Biochemist: The target is a VOC domain-containing protein from Sphingomonadales.
Target sequence: MQVKGISWVGVGTDAFQPTLDFFTTVLGLETKIVDPRGVAMLTVGDGQILELFGPGTGGRALTSPPVIAFEVDDVCAAHAELIAKGVEVIGDIGTWNGFEWLYFRGPDDHIYAVKKTPPPGWEETA
Starting antibody Fv, VH and VL: VH: QVQLKQSGPGLVQPSQSLSITCTVSGFSLTSNRVHWVRQSPGKGLEWLGVIYLDGLTNYNTPFTSRLSINKDNSKSQVFFKMNSLQSNDTAIYYCARRETGLTTGFAYWGQGTLVTVSA VL: DILLTQSPVILSVSPGERVSFSCRASQSLSKNLHWYQQRTNGSPRLLIKYASTLESGIPSRFSGSGSGTDFTLSINSVESEDIADYYCQQNHNGRYTFGAGTKLELK

Co-folded model of the target and the binder:
């Protein structure tokens, strides 16, 4: 695989709304998606995403502590390469609205991810 | 100096639950995973599941509906619970720790807990 | 799941002889295979990790070799303390399986 950069950070918290308010009002981050069930995606820098996961959401347990994702062109190929190199992956490749991702454990047992971000405009079909 | 000490042997009635406590020393549950393995005459050594440093779990497929692994980091204790035991669940149950790094083996084992499920 | 097939089921040898244990995997493991010794009433003891790396404190008469699907554990001069069961184990992608074991006994 070829890593193109860090494109995403996942942050799990039990204090969803106060943390979302802090990111928007204190740090000035703009929201792209807010799901009232406790998931928010915020814009960071030049198209990078911070995703906030509250209680009862699928990402909450995986992203505490926060998880960085490395951008790759082909998550399926990255999956095969990680397995071949003895890396323990977590679950299956996830897909949503053109996003693809895969969580894995590093040698320190911390969670990391690889991700493919769809072209700009993906939020229109969310 | 790494040690895993298990709660003692048990006799369990059919359909009842099994609970084993694994108390660890010489390492922290906040930086190390703990595995569970059993050994039976019928199936030999059989991996049951793992609890990771972050509290996530992964269970072997036949056990997903009846296995629960939890822990208390401050007490250095891992709790193994399996429901709905039958006679073929008679085995020695182990907690074990693998070495850190990629693709490593189980370097540290508890003493084992003999569990007998009455027929 | 990856099946590990160990052969033979029983090895009977005299002290001082060389002995080899076979483990065959149902798919390639690269070198992600480990060997254990288990004496009567004991917990498993890690001998060899990652196909060929000797675990600290294990006597140098033990060695491991192989990659892919065919793996070998060897004892170059068997001692009486080596009477035990020997198991191979793999952990491809966080899924762990063991072979059925080979019993070593002395004549």
């Amino acid at each position: 695989m070829q890593v193109k950069g860090i494109s995403w950070v996942g942050v799990g918290t039990d204090a969803f709304q106060p943390t979302l308010d802090f990111f928007t009002t204190v740090l000035g981050l703009e929201t792209k998606i807010v799901d009232p069930r406790g998931v928010a995606m915020l814009t960071v820098g030049d198209g990078q995403i911070l995703e906030l996961f509250g209680p009862g959401t699928g990402g909450r347990a995986l992203t505490s502590p926060p998880v960085i994702a490395f951008e790759v062109d082909d998550v399926c190929a990255a999956h095969a390469e990680l397995i071949a190199k003895g890396v323990e992956v977590i679950g299956d490749i996830g897909t949503w609205n053109g996003f693809e991702w895969l969580y894995f454990r590093g040698p320190d047992d911390h969670i990391y991810a690889v991700k493919k971000t769809p072209p700009p405009g993906w939020e229109e079909t969310a | 100096q790494v040690q895993l000490k298990q709660s003692g042997p048990g006799l369990v009635q059919p359909s009842q639950s099994l609970s084993i406590t694994c108390t660890v020393s010489g390492f922290s549950l906040t930086s190390n995973r703990v595995h569970w393995v059993r050994q039976s005459p019928g199936k030999g050594l059989e991996w049951l599941g793992v609890i990771y440093l972050d509290g996530l779990t992964n269970y072997n497929t036949p056990f997903t509906s009846r296995l629960s692994i939890n822990k208390d980091n401050s007490k250095s204790q891992v709790f193994f619970k399996m429901n709905s035991l039958q006679s073929n669940d008679t085995a020695i149950y182990y907690c074990a720790r693998r070495e850190t790094g990629l693709t490593t083996g189980f370097a540290y084992w508890g003493q084992g807990t003999l569990v007998t499920v009455s027929a | 799941d990856i099946l590990l097939t160990q052969s033979p089921v029983i090895l009977s040898v005299s002290p001082g002889e060389r002995v080899s244990f076979s483990c065959r995997a149902s798919q390639s493991l690269s070198k992600n295979l480990h060997w254990y010794q288990q004496r009567t009433n004991g917990s498993p003891r890690l001998l060899i990790k990652y196909a060929s790396t000797l675990e600290s404190g294990i006597p140098s008469r033990f060695s491991g070799s192989g990659s892919g699907t065919d793996f070998t554990l060897s004892i170059n001069s068997v001692e009486s303390e080596d009477i035990a069961d020997y198991y191979c184990q793999q952990n491809h992608n966080g899924r762990y399986t063991f072979g059925a074991g080979t019993k070593l006994e002395l004549k």
Structures and binding outcomes alike are predictions computed from models of the two partners together, not measurements. Residues are numbered sequentially along each chain. The first change is D54G in VH. Asp54 sits in CDR-H2 and forms a salt bridge with the target's Arg105. Is the D54G variant a stronger binder than the working design?

Structural biologist: No, it is predicted to be much weaker, so the working design stays as it is. The model no longer places Gly54 with any confidence. Glycine has no charge to offer Arg105, and losing that ion pair is the likely reason.

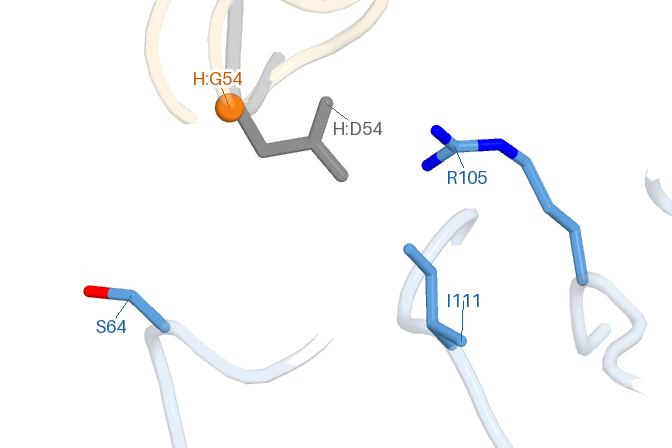
VH D54G laid onto the earlier design's pose, with the old side chain in gray, the new residue in orange and target Ser64, Arg105 and Ile111 in blue. In every panel, a dashed line is a polar contact in that particular model; the text counts only contacts that most of the models share.

Biochemist: Next is T100K in VH. Thr100, in CDR-H3, only grazes the target's Pro107. How does this substitution alter the interaction between binder and target?

Structural biologist: The interaction is enhanced, according to the prediction, and T100K joins the working design. Yet Lys100 also does no more than graze Pro107, so the contacts don't explain the gain. A positive charge near the target's acidic Asp108 and Asp109 might help, but that is only an inference.

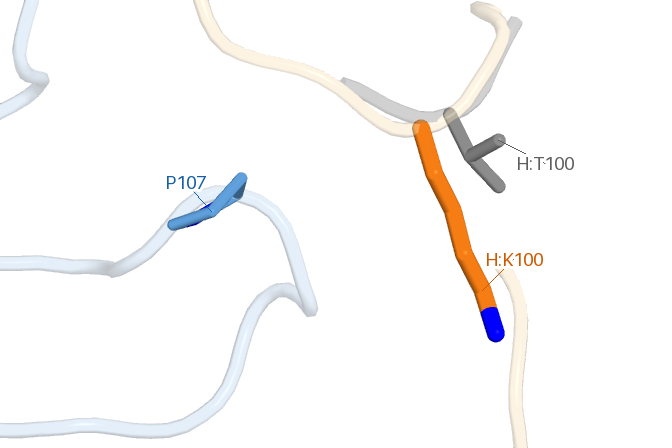
VH T100K beside target Pro107.

Biochemist: This round makes L53F in VH. Leu53, in CDR-H2, packs against the target's Asp109. Help me understand the effect on how well the binder recognises the target.

Structural biologist: Recognition looks essentially the same in the prediction, and the working design is kept. Phe53 reaches further, touching the target's Pro65, Asp109 and His110. The larger ring gains surface contact, but apparently nothing that improves binding overall.

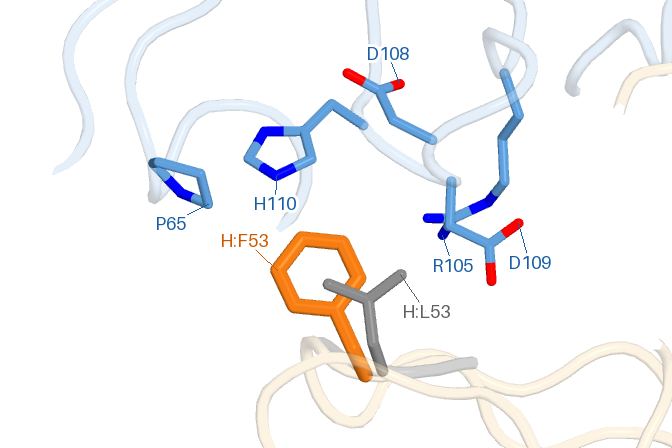
VH L53F with target Pro65, Arg105, Asp108, Asp109 and His110.

Biochemist: Now three changes arrive together: Y52N in VH, with N93L and Y96F in VL. VH Tyr52, in CDR-H2, hydrogen-bonds to the target's Glu88 and packs on Glu88 and Arg105. In CDR-L3, Asn93 packs on Ile83 and hydrogen-bonds to the backbone of Val89, while Tyr96 grazes Glu88. Is binding tightened or loosened?

Structural biologist: Loosened, and by a wide margin, if the prediction holds. The working design is unchanged. None of the three new residues has a trustworthy position in the model. Asparagine lacks tyrosine's ring and leucine lacks asparagine's polar amide, so either loss could contribute, but this round can't say which change does the damage.

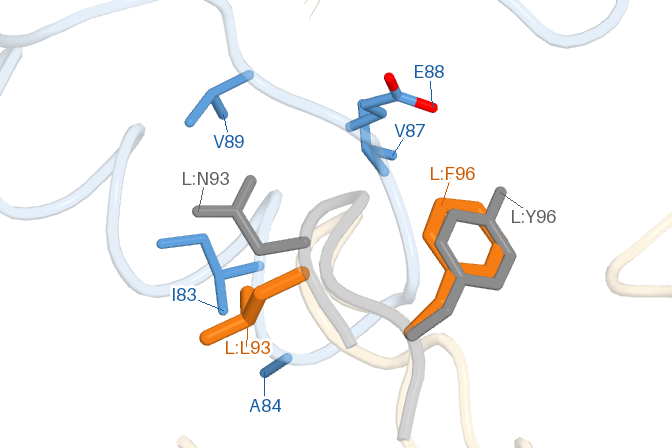
VL N93L and Y96F laid onto the earlier design's pose, with target Ile83, Ala84, Val87, Glu88 and Val89.

Biochemist: Back to VH position 53, this time with L53N. The leucine there still packs on the target's Asp109. Describe the predicted binding consequence.

Structural biologist: None. The working design carries on with Leu53. Asn53 gives up the packing on Asp109 and hydrogen-bonds to the target's Arg105 instead. A polar contact seems to replace a greasy one at no net cost or benefit.

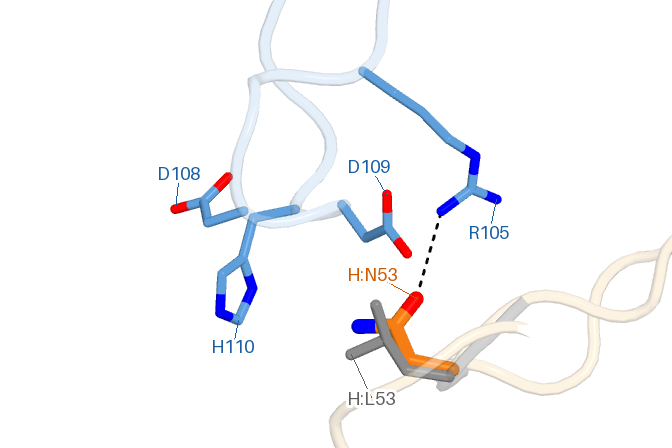
VH L53N with target Arg105, Asp108, Asp109 and His110.

Biochemist: The next change is N93M in VL, on its own. Asn93 packs on the target's Ile83 and hydrogen-bonds to the backbone of Val89. Is this variant worth synthesizing if my goal is tighter binding?

Structural biologist: No, it is predicted to bind worse, and Asn93 stays. Met93 still packs on Ile83, but the hydrogen bond to Val89 is gone, and neighbouring VL His92 loses its own packing on Ile83. Methionine can fill space but lacks the amide that asparagine uses, which probably matters here.

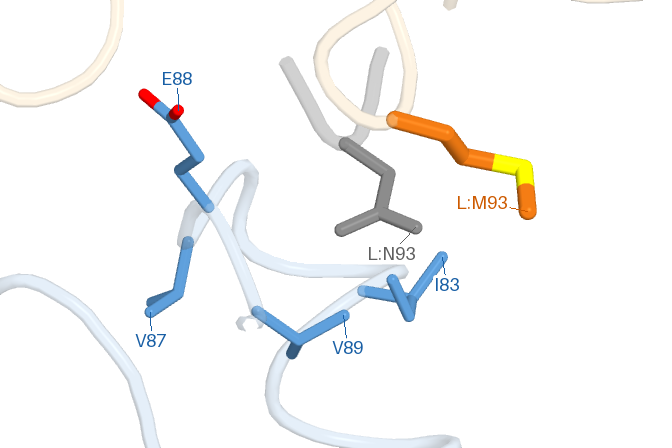
VL N93M with target Ile83, Val87, Glu88 and Val89.

Biochemist: In VH, K100H replaces the lysine now in the working design, which grazes the target's Pro107. Is it a stronger binder than the working design?

Structural biologist: No, the two are predicted to be equivalent, so Lys100 remains. His100 packs on the target's Asp108 instead. That added contact brings no visible advantage, and the contacts don't say why.

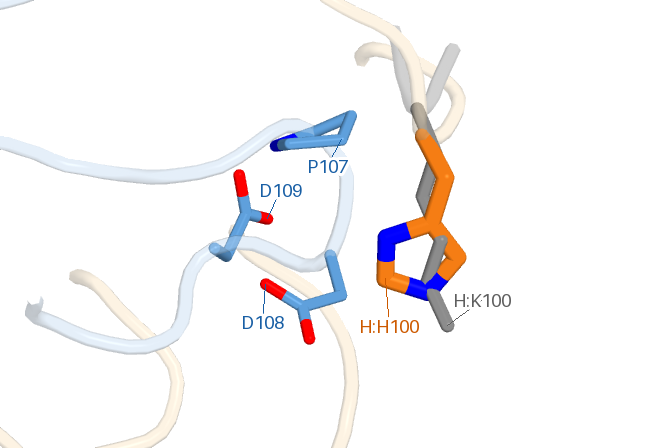
VH K100H with target Pro107, Asp108 and Asp109.

Biochemist: Y52L in VH tests Tyr52 alone. That tyrosine hydrogen-bonds to the target's Glu88 and packs on Glu88 and Arg105. How does the change alter the interaction?

Structural biologist: The interaction is strongly diminished in the prediction, and Tyr52 is retained. The model gives no dependable placement for Leu52. Leucine is greasy but has neither the hydroxyl nor the aromatic ring, so it probably can't replace tyrosine's combined polar and packing role.

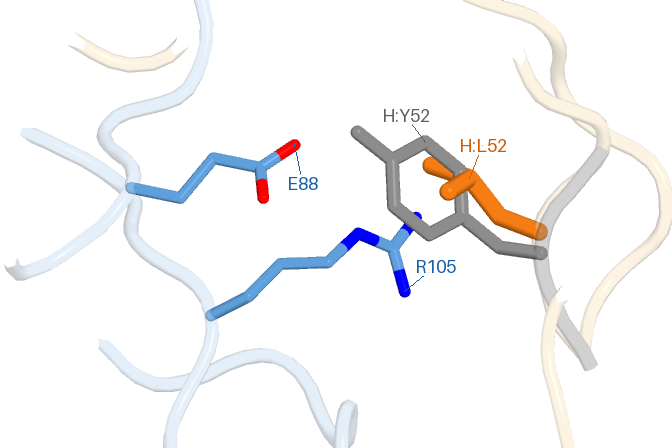
VH Y52L laid onto the earlier design's pose, with target Glu88 and Arg105.

Biochemist: G101V in VH alters CDR-H3. Gly101 makes a hydrogen bond, backbone to backbone, with the target's Pro107. What does the change do to recognition?

Structural biologist: Recognition suffers badly, by prediction, so the working design keeps Gly101. The contact with Pro107 can no longer be modelled reliably. Valine adds bulk where glycine has no side chain, and that may keep the two backbones from meeting.

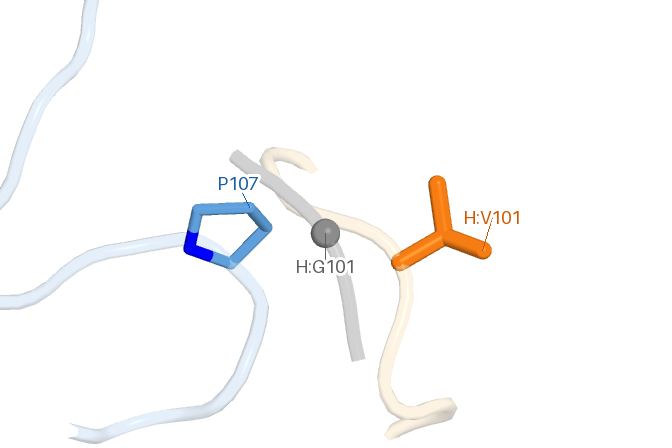
VH G101V beside target Pro107.

Biochemist: Two positions along in the same loop comes T103N in VH. Thr103 lightly touches the target's Lys85 and Gly86. Is binding tightened or loosened?

Structural biologist: Tightened, the prediction suggests, and T103N enters the working design. The contacts don't reveal why: Asn103 merely brushes Gly86, and VL His92 loses its packing on Ile83.

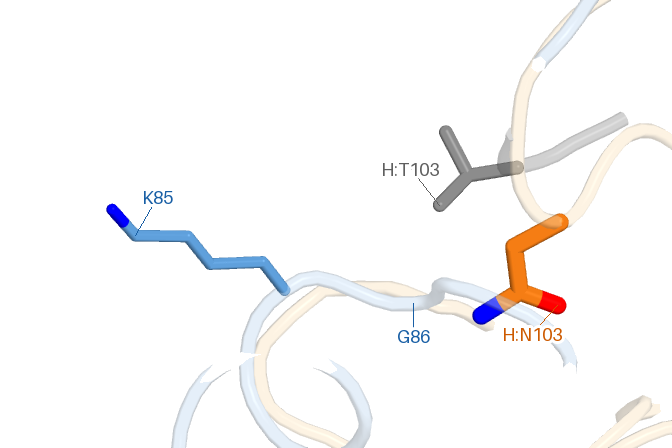
VH T103N with target Lys85 and Gly86.

Biochemist: This round combines N32H in VH CDR-H1 with S30N and K31E in VL CDR-L1. None of the three original residues has a steady contact with the target. What is the predicted consequence?

Structural biologist: Improvement. All three changes go into the working design. VL Asn30 now hydrogen-bonds to the backbone of the target's Ala84, while VH His32 and VL Glu31 still lack steady contacts. Elsewhere, VH Asn103 gains a hydrogen bond to Gly86's backbone, and VL His92 gains one to Ile83's backbone and packs on Gly86. VL Asn93 loses its bond to Val89. Asparagine's longer polar side chain may help at position 30, but the three changes can't be credited separately.

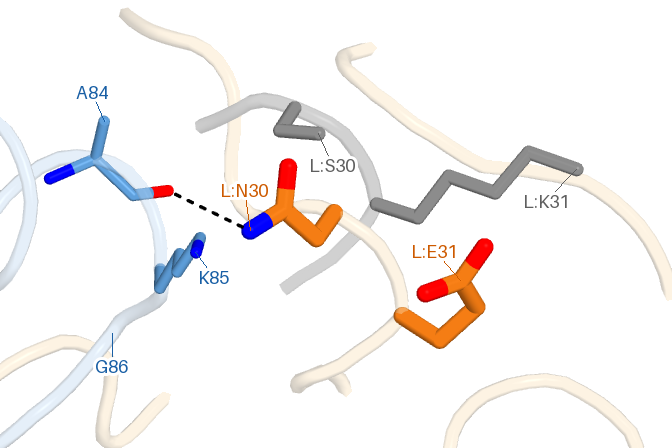
VL S30N and K31E with target Ala84, Lys85 and Gly86.

Biochemist: Another triple: L53Y and L56S in VH, with G94Y in VL. Leu53 packs on the target's Asp109, Leu56 packs on Ala61, and Gly94 grazes Glu88. Is this one worth synthesizing?

Structural biologist: No, it is predicted to bind far worse, and the working design stands. None of the new residues is placed convincingly. Serine is smaller and more polar than leucine, so lost packing on Ala61 is one possible cause. Phe and Asn are tolerated at position 53, but that doesn't clear Tyr, and the blame can't be divided.

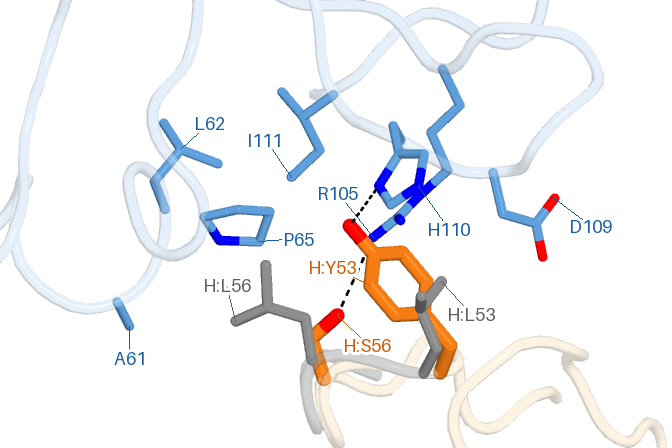
VH L53Y and L56S with target Ala61, Leu62, Pro65, Arg105, Asp109, His110 and Ile111.

Biochemist: Now Y52R and G101L in VH, with N30S in VL. Tyr52 bonds to and packs on the target's Glu88 and also packs on Arg105, Gly101 pairs with Pro107's backbone, and Asn30 bonds to Ala84's backbone. Is the variant stronger than the working design?

Structural biologist: No, much weaker by prediction, so nothing is carried forward. The model is unsure of all three contacts. Arginine at position 52 would bring a positive charge close to the target's Arg105, a plausible source of repulsion, but the other two changes may share the blame.

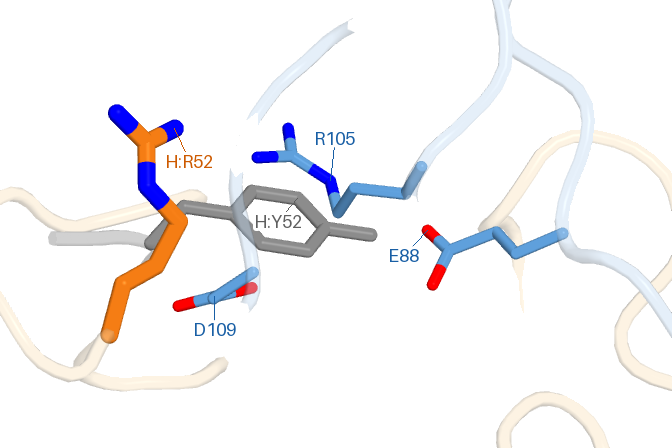
VH Y52R with target Glu88, Arg105 and Asp109.

Biochemist: Consider L102W in VH CDR-H3. Leu102 makes light contact with the target's Lys85, Gly86, Val87 and Pro107. How does this substitution alter the interaction?

Structural biologist: The interaction is diminished in the prediction, and Leu102 stays. Trp102 packs on Val87 and Pro107, but its touches on Lys85 and Gly86 disappear. The much bulkier side chain may suit this spot less well, despite its firmer packing.

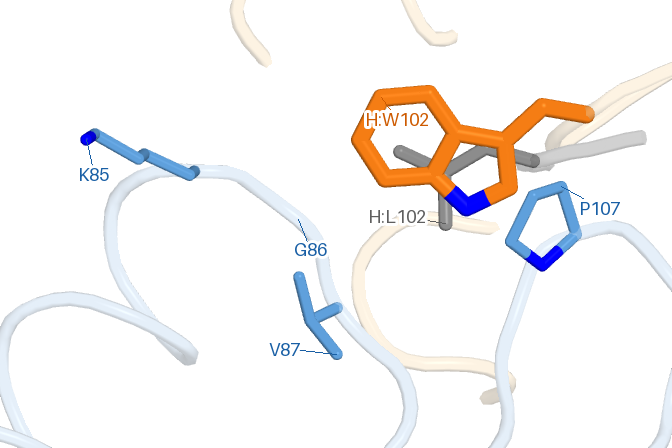
VH L102W with target Lys85, Gly86, Val87 and Pro107.

Biochemist: Which design is the overall best, then?

Structural biologist: It is the one carrying T100K, T103N and N32H in VH, plus S30N and K31E in VL. It is predicted to bind far better than the starting antibody.
Final design, VH and VL: VH: QVQLKQSGPGLVQPSQSLSITCTVSGFSLTSHRVHWVRQSPGKGLEWLGVIYLDGLTNYNTPFTSRLSINKDNSKSQVFFKMNSLQSNDTAIYYCARREKGLNTGFAYWGQGTLVTVSA VL: DILLTQSPVILSVSPGERVSFSCRASQSLNENLHWYQQRTNGSPRLLIKYASTLESGIPSRFSGSGSGTDFTLSINSVESEDIADYYCQQNHNGRYTFGAGTKLELK

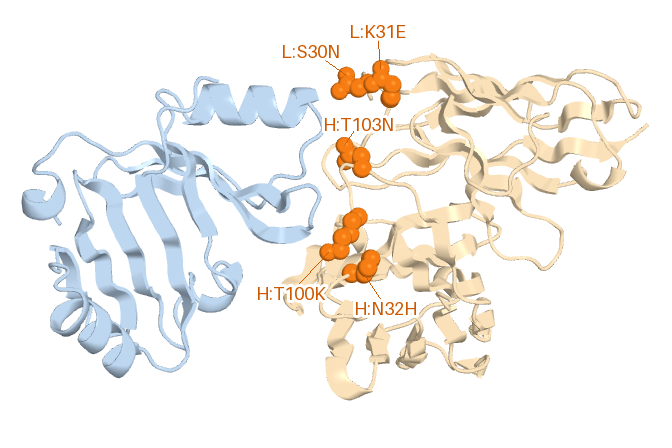
The whole final complex, with the target in pale blue, the binder in pale orange and the side chains that differ from the start as orange spheres.

Biochemist: So what does this target want from a binder?

Structural biologist: The predictions favor matched charges first. VH Asp54 should stay acidic to face the target's Arg105. VH Arg33, which is never varied, forms salt bridges with Glu88 and Asp109, so a positive charge looks sensible there. VH position 52 wants tyrosine: leucine alone is costly, and the variants with asparagine or arginine fail too, though alongside other changes.

VH Gly101 should remain bare, since valine alone is harmful and leucine fares badly in a combination. Next to it, leucine is preferred over tryptophan at 102. VH 53 is more forgiving, accepting leucine, phenylalanine or asparagine, while tyrosine is tried only in a failed triple. Leu56 packs on Ala61, but its importance is never isolated.

Along the target's stretch from Ile83 to Gly86, small polar side chains that can reach the backbone look useful: asparagine at VH 103 and at VL 30 and 93, with VL His92 beside them. Methionine at VL 93 is a poor trade, while the benefit of Asn30 is seen only in company. At VH 100, lysine improves on threonine and histidine matches it, for reasons the contacts leave open.